A binder to this site on a bacterial four-helix bundle protein must reconcile two kinds of chemistry. The helices expose alanine, leucine and isoleucine side chains that offer nonpolar surface to bury, but among them lie arginines, lysines and amides that are costly to strip of water without supplying a polar partner.

The target sequence is: MENDRKKFKAEFKNKIYRWVLNLLKFIDGLPKDSISRNLGNQLIRSGTSILANYVEAHFSNSRKDFAYYFRTALRSANESKVWLALLRDMGRSKKETINILLKELQEIAAILASSLITIKNRR

The starting binder is a nanobody (VHH): QLQLVESGGGLVQAGGSLRLSCTASGSAFAMGWFRQGPGKEREFVAVIMWDGSSTYYVDSVKGRFTISRDNAKNTLYLQMNSLKSEDTAVYYCAALSAGDPDYDLYWGKGTRVTVSS

A model of the two together, with the target as the first chain:
Amino acid sequence: MENDRKKFKAEFKNKIYRWVLNLLKFIDGLPKDSISRNLGNQLIRSGTSILANYVEAHFSNSRKDFAYYFRTALRSANESKVWLALLRDMGRSKKETINILLKELQEIAAILASSLITIKNRR
Amino acid sequence: QLQLVESGGGLVQAGGSLRLSCTASGSAFAMGWFRQGPGKEREFVAVIMWDGSSTYYVDSVKGRFTISRDNAKNTLYLQMNSLKSEDTAVYYCAALSAGDPDYDLYWGKGTRVTVSS
Repeated sequence: MENDRKKFKAEFKNKIYRWVLNLLKFIDGLPKDSISRNLGNQLIRSGTSILANYVEAHFSNSRKDFAYYFRTALRSANESKVWLALLRDMGRSKKETINILLKELQEIAAILASSLITIKNRR
Repeated sequence: QLQLVESGGGLVQAGGSLRLSCTASGSAFAMGWFRQGPGKEREFVAVIMWDGSSTYYVDSVKGRFTISRDNAKNTLYLQMNSLKSEDTAVYYCAALSAGDPDYDLYWGKGTRVTVSS
């Protein structure tokens, strides 16, 4: 179980990292109009925050800090869903591309939520 | 204070099906099922986010269990198919509240599922 948790942590970190890279590539290809630029900037901040907070949780010294960083990563994931949905519904990019990003983000969010519940239960 | 009430537990033969329900007194940001088998720690089973489509399952139940929610009724479901003896446990509904700033965690009292050979 300890080896399995270490492998899961590494695999999930890599899943978030690759999703963030794909997100940044997607944002780089957005139209240059004011709405696309503003939503893209919000999405850079919220999307990169998912990874940053997950990494910070890994090095935290207490369950309180652990829960804080996972909560923050989860909020950032859900914020990113909003920005992606707006870009999709306003037709700023191909729906297929956005839906791929959204599907993977949805799984990341669910994993973060399950982890947060598990962390809070151990208190 | 969010209150969670589970129902639908019982005795079922291996290979059978059972549907658990959990009614919440209010909105939840995320809801899930956890279970505690004899002599074991409580373990994650499945979670569903407020949007009703973002789900995640423990590997041992993938393809057999389906989590869903009805937001109009504030009710969480767990459809359990192809049940195995190792699925025997007390099943707990869990919820992370929709309130700010912390996702407060709430638990139901649990419902017992026994899978007989």

Residues are numbered sequentially along each chain, not by an antibody scheme. All structures and binding effects described here are computed, and none has been measured in a laboratory. Each trial mutates the running best, initially the starting design.

## Trial 1: Y56->F and Y103->M

Binder Y56 rests on target A110 and I111, while binder Y103 lies against R71 and L116 and hydrogen-bonds through its backbone to K120. Carrying Y56->F and Y103->M, the nanobody probably binds no differently from the running best, which stays. F56 keeps both contacts, suggesting that the hydroxyl is dispensable. M103 meets R71, L74 and R75, while binder F29 loses L74 and N78, so gains and losses may cancel.

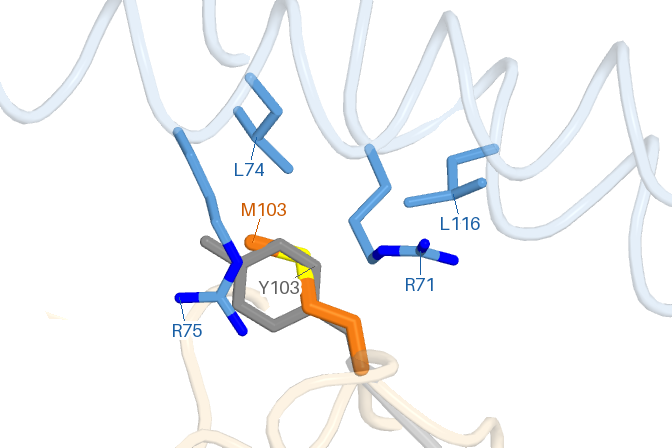
Y103->M, with the old side chain gray, the new one orange, and target R71, L74, R75 and L116 blue. Only one of the repeated predictions is pictured each time, with dashes for its possible hydrogen bonds; the text follows the consensus of the predictions, so the two can differ.

## Trial 2: P101->G

Binder P101 only grazes target R71 and R75. With P101->G, predicted binding comes out about equal to that of the running best, and the mutation is not kept. Glycine is just as peripheral, although binder D102 gains a salt bridge to K120. The proline ring seems to contribute little.

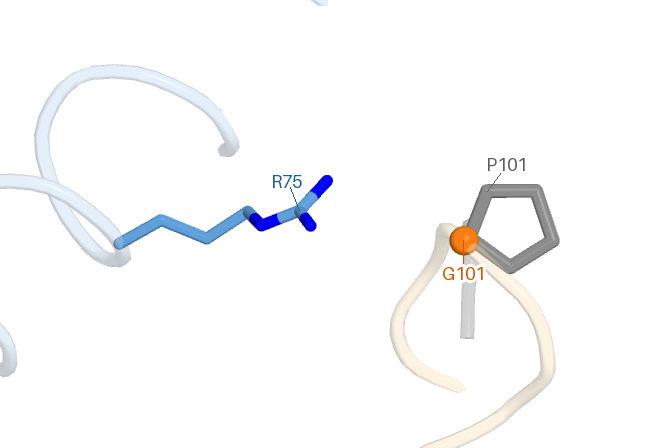
P101->G beside target R75.

## Trial 3: V47->H and S54->Y

Binder V47 contacts target A110 and S114, and binder S54 touches Q106 and hydrogen-bonds to K81. Due to V47->H and S54->Y, the modelled interaction is severely undermined. No reliable bound arrangement emerges. Either ring could crowd the helix, but their effects cannot be separated.

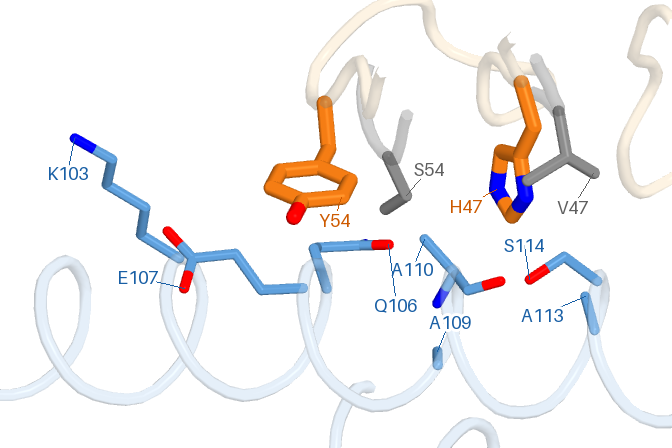
V47->H and S54->Y near target Q106, A110 and S114.

## Trial 4: S54->N and Y56->A

Binder S54 meets target K81 and Q106, and binder Y56 covers A110 and I111. Carrying S54->N and Y56->A, the nanobody is probably a far weaker binder than the running best. It cannot be placed with confidence. Alanine would remove nonpolar cover, and asparagine may fit poorly in the space serine occupies.

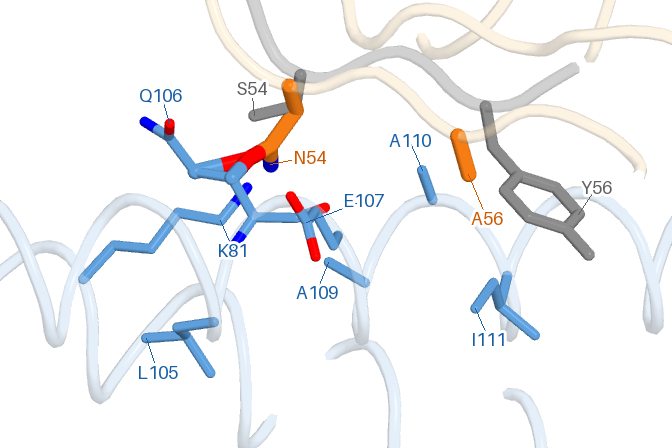
S54->N and Y56->A near target K81, Q106, A110 and I111.

## Trial 5: P101->G and D104->K

Binder P101 brushes target R71 and R75, whereas binder D104 has no lasting contact. With P101->G and D104->K, computed binding comes out far weaker than for the running best, and the complex is ill-defined. Since the glycine alone is neutral, suspicion falls on the charge reversal, which could repel this basic surface or reshape the binder's loop.

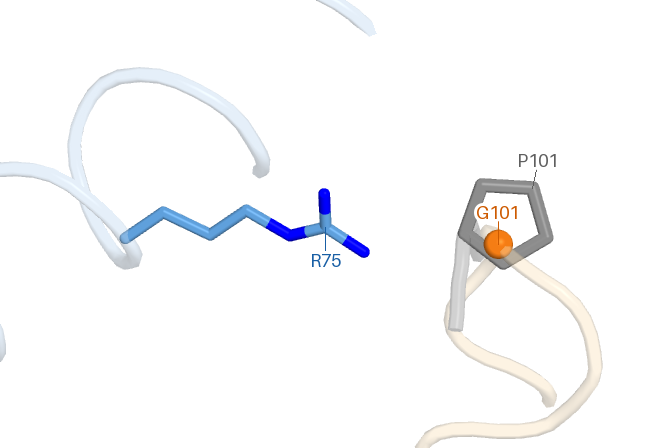
P101->G near target R75, with the variant laid onto the earlier design's pose.

## Trial 6: F29->Y

Binder F29 lies against target L74 and N78. Due to F29->Y, the predicted interaction is reinforced, and this design becomes the running best. Tyrosine retains both contacts and adds a hydrogen bond to N78, plausibly because its hydroxyl suits a boundary between leucine and amide. Nearby packing also shifts, with binder Y56 reaching target F8 and binder L96 exchanging L116 for A113.

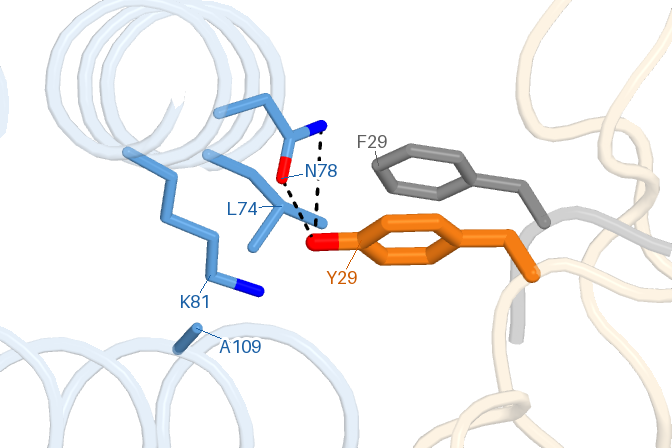
F29->Y among target L74, N78, K81 and A109.

## Trial 7: Y29->D and M49->I

Binder Y29 now engages target L74 and N78, and binder M49 spans A109 and A110. Carrying Y29->D and M49->I, the nanobody probably binds much more weakly than the running best. No dependable complex is found. Aspartate would put charge beside a leucine, and branched isoleucine may follow the alanine surface less well than flexible methionine.

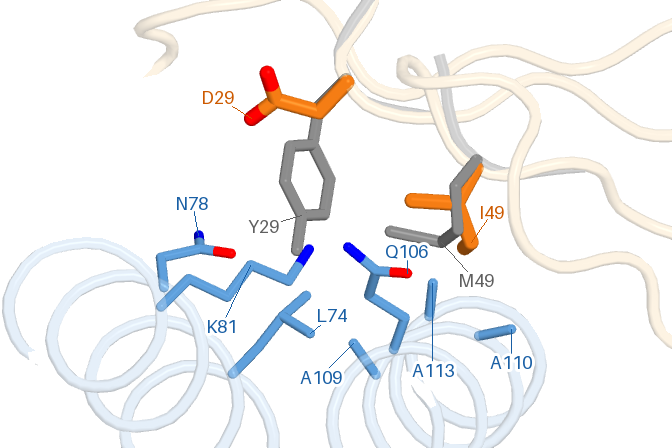
Y29->D and M49->I laid onto the earlier design's pose, near target L74, N78, A109 and A110.

## Trial 8: Y29->N and S54->D

Binder Y29 covers target L74 and bonds to N78, while binder S54 sits against Q106. With Y29->N and S54->D, predicted binding falls far below that of the running best. The bound geometry is uncertain. Loss of the ring and a new carboxylate near target E107 are both plausible causes.

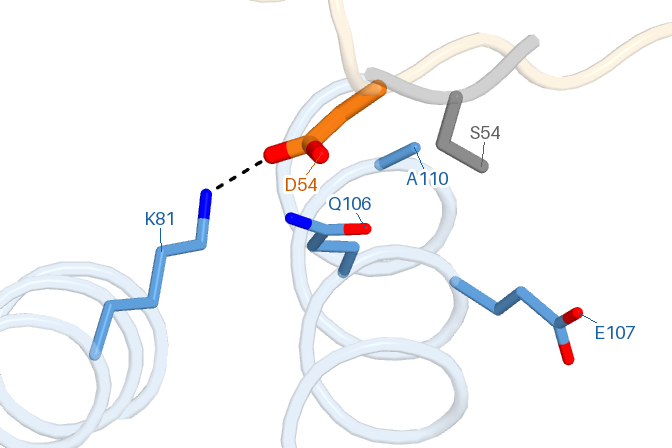
S54->D near target K81, Q106, E107 and A110.

## Trial 9: L105->W

Binder L105 nestles against target I117 and K120. Due to L105->W alone, the computed interaction is badly undermined. No trustworthy placement remains to inspect, but the rigid indole is likely too large for a space that accommodates leucine.

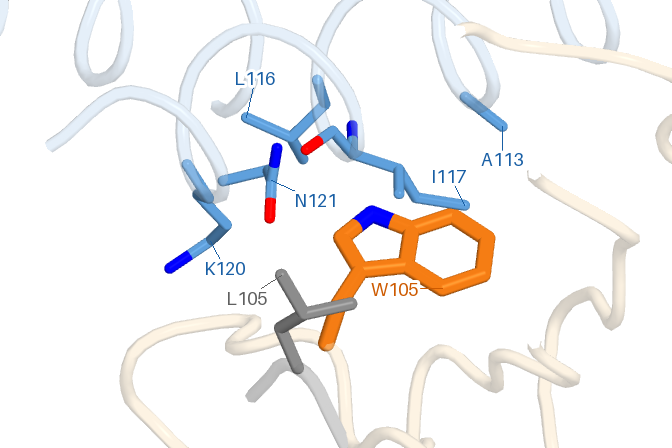
L105->W laid onto the earlier design's pose, near target I117, K120 and N121.

## Trial 10: A30->I

Binder A30 scarcely reaches target A113. Carrying A30->I, the nanobody is probably a weaker binder than the running best. Isoleucine does press against A113, and some polar contacts form elsewhere, but binder Y29 loses its packing with L74 and N78, and binder M49 leaves A110. The added bulk appears to displace useful neighbours.

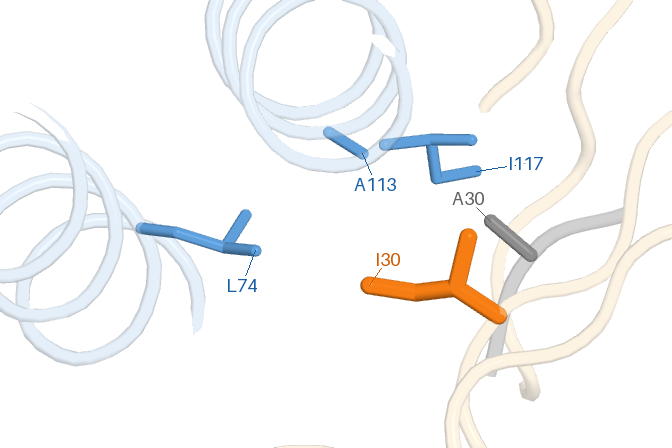
A30->I facing target L74, A113 and I117.

## Trial 11: A98->P and Y103->W

Binder A98 makes no persistent contact, while binder Y103 lies across target R71, L74, R75 and L116 and hydrogen-bonds to N78. With A98->P and Y103->W, modelled binding comes out about level with the running best, so the pair is not adopted. W103 keeps the packing, bonds to the backbone of R71 and uses its own backbone to reach K120. Binder positions 29 and 103 both lose their hydrogen bonds to N78, perhaps offsetting these gains.

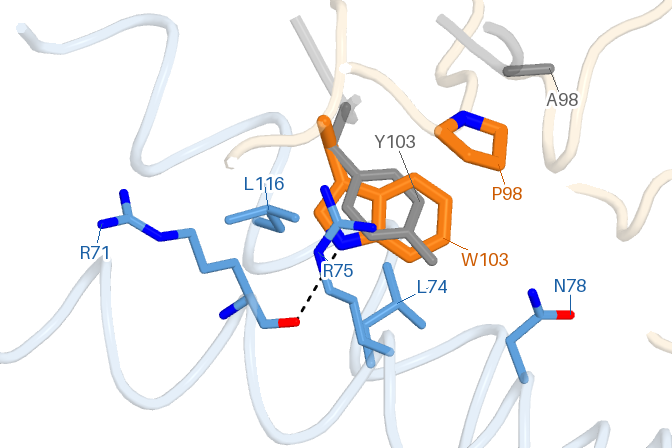
A98->P and Y103->W near target R71, L74, R75, N78 and L116.

## Trial 12: Y29->N and A30->V

Binder Y29 holds target L74 and N78, and binder A30 skims A113. Due to Y29->N and A30->V, the predicted interaction is undermined. Valine contacts A113, but binder L96 loses that residue and N29 finds no stable partner. Filling this gap seems poor compensation for losing the aromatic ring.

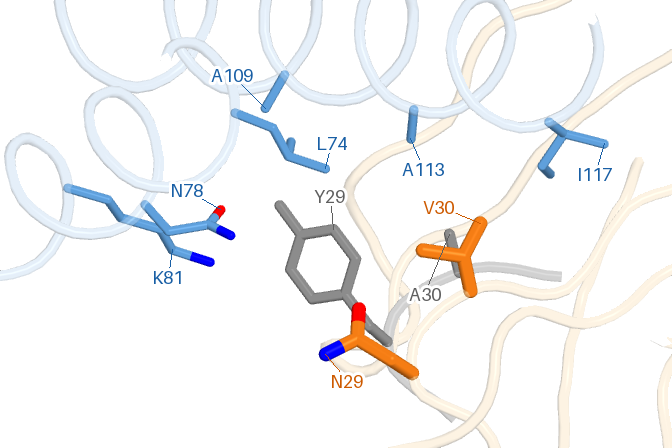
Y29->N and A30->V near target L74, N78 and A113.

## Trial 13: S53->T and S54->N

Binder S53 and S54 both meet target Q106, the former only faintly. Carrying S53->T and S54->N, the nanobody probably binds far less well than the running best. Its position on the target is unresolved. Enlarging residue 54 again accompanies a large loss, suggesting limited room, although threonine may share responsibility.

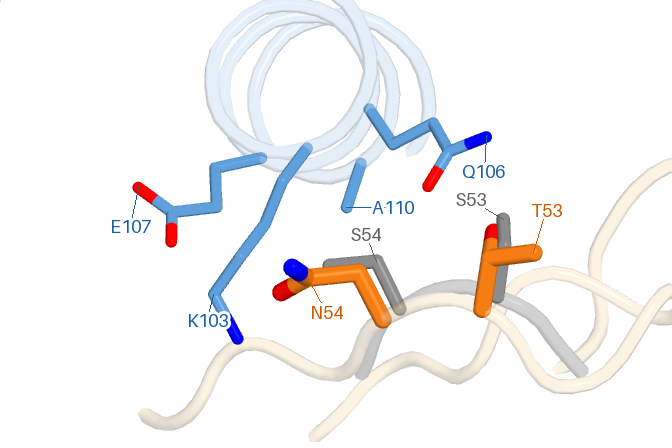
S53->T and S54->N near target K103, Q106, E107 and A110.

## Trial 14: W50->S and P101->R

Neither W50 nor P101 of the binder steadily touches the target in the running best. With W50->S and P101->R, predicted binding comes out far stronger, and both mutations are carried forward. The backbone of binder R101 hydrogen-bonds to target R71 and R75, and binder D102 gains salt bridges to R71 and K120. Adding arginine beside a basic patch offers no obvious attraction, so a better-positioned loop is the likelier explanation. S50 remains out of contact, but may contribute indirectly.

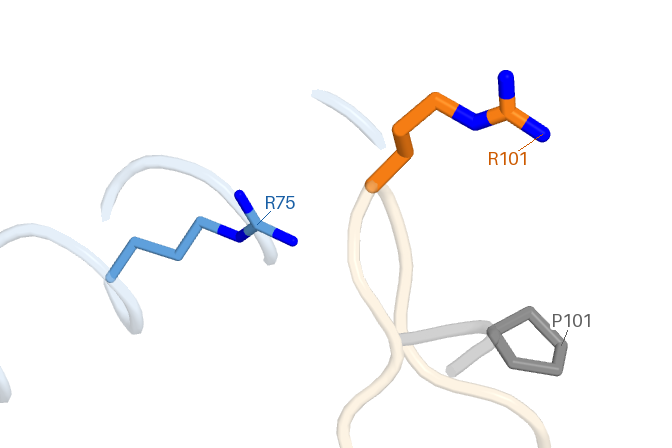
P101->R beside target R75, with the old binder laid onto the new pose.

## Trial 15: S54->Q and Y103->W

Binder S54 abuts target Q106, and binder Y103 covers R71, L74, R75 and L116 while bonding to N78 and K120. Due to S54->Q and Y103->W, the modelled interaction is greatly undermined, leaving no convincing complex. Tryptophan is tolerated in trial 11, which points tentatively to the longer side chain at 54.

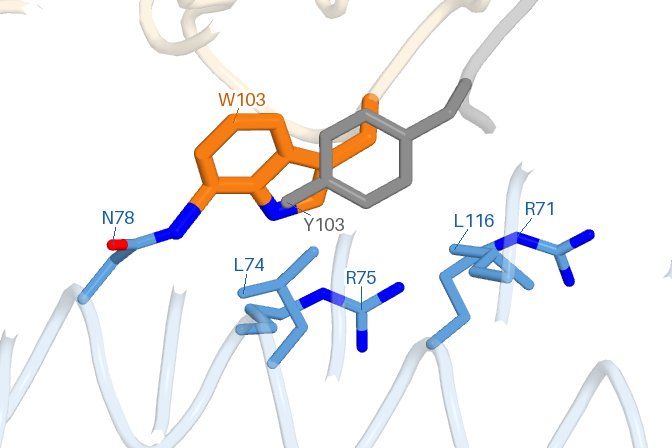
Y103->W near target R71, L74, R75, N78 and L116.

## Trial 16: L96->E and L105->T

Binder L96 and L105 share target I117, and L105 also touches K120 and N121. Carrying L96->E and L105->T, the nanobody is probably a weaker binder than the running best. It sits differently, with E96 forming salt bridges to target R63 and R71 and T105 retaining only I117. The new ion pairs apparently fail to repay the lost nonpolar packing.

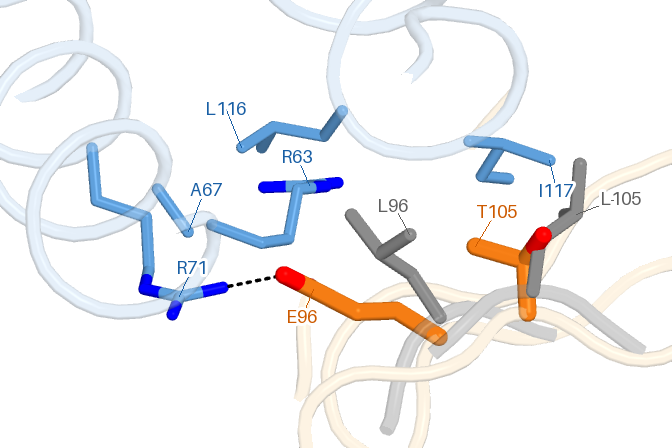
L96->E and L105->T near target R63, R71 and I117, with the old binder laid onto the new pose.

## Trial 17: A98->P and Y103->W

Binder A98 still lacks a steady partner, and binder Y103 still covers target R71, L74, R75 and L116, with bonds to N78 and K120. With A98->P and Y103->W, computed binding comes out stronger than for the running best, and both are kept. W103 preserves the packing and the K120 bond and adds one to the backbone of R71, while P98 lightly touches N78. The hydrogen bonds to N78 disappear again. Because this pair is neutral in trial 11, its benefit seems to depend on S50, R101 or both, perhaps through loop shape.

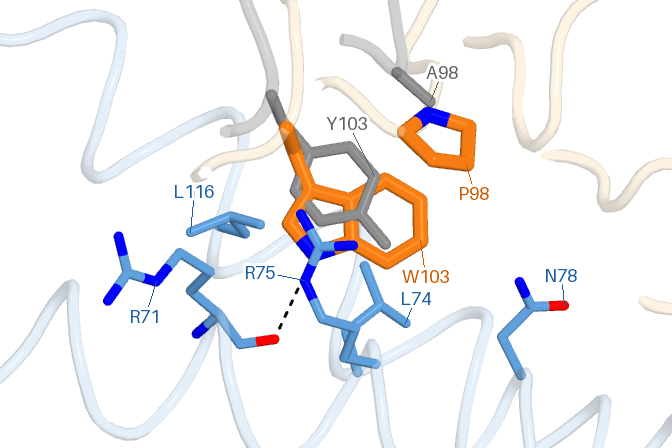
A98->P and Y103->W among target R71, L74, R75, N78 and L116.

## Trial 18: A30->S and V47->E

Binder A30 just reaches target A113, and binder V47 rests on A110. Due to A30->S and V47->E, the predicted interaction is sharply undermined. No clear binding mode survives. Both mutations bring polar groups toward alanine side chains that cannot replace lost water, a likely penalty especially for glutamate.

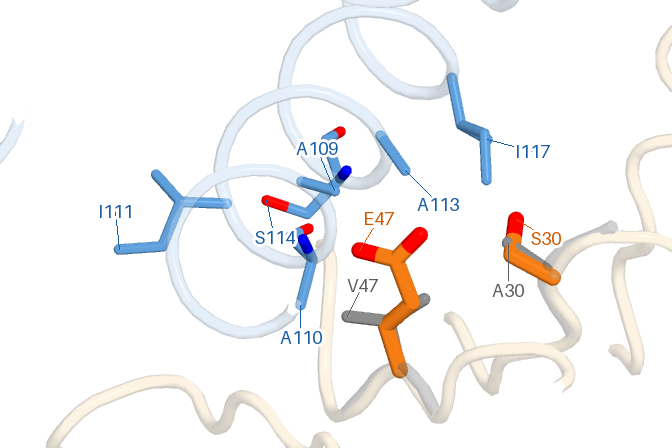
A30->S and V47->E laid onto the earlier design's pose, near target A110, A113 and S114.

## What the target asks of a binder

The best design overall comes from trial 17 and is predicted to bind far more strongly than the start. It combines F29->Y, W50->S, A98->P, P101->R and Y103->W: QLQLVESGGGLVQAGGSLRLSCTASGSAYAMGWFRQGPGKEREFVAVIMSDGSSTYYVDSVKGRFTISRDNAKNTLYLQMNSLKSEDTAVYYCAALSPGDRDWDLYWGKGTRVTVSS

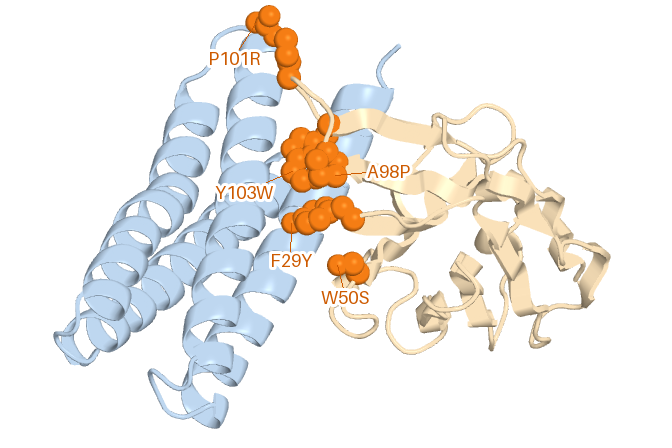
The final complex, with the target pale blue, the binder pale orange and side chains that differ from the start as orange spheres.

The predictions favor a closely fitted nonpolar centre. Binder V47, M49 and an aromatic residue at 56 cover the region around target A110, while binder F34, L96, L105 and W107 surround I117. Binder position 29 prefers a ring against target L74 and N78, with tyrosine ahead of phenylalanine, although its hydrogen bond does not persist in the final design.

At the basic patch of target R71, R75 and K120, the models favor a binder loop offering backbone hydrogen bonds, an acidic D102 and a broad side chain at 103. Tryptophan fares best there in the company of S50, P98 and R101, so a neutral change can merit retesting once its surroundings change.

The predictions disfavor extra bulk at binder positions 30 and 105. Less directly, since the evidence comes from paired mutations, they argue for keeping the small serine at 54, avoiding charge reversal at 104, and keeping charged or small polar side chains out of positions 29, 47, 96 and 105.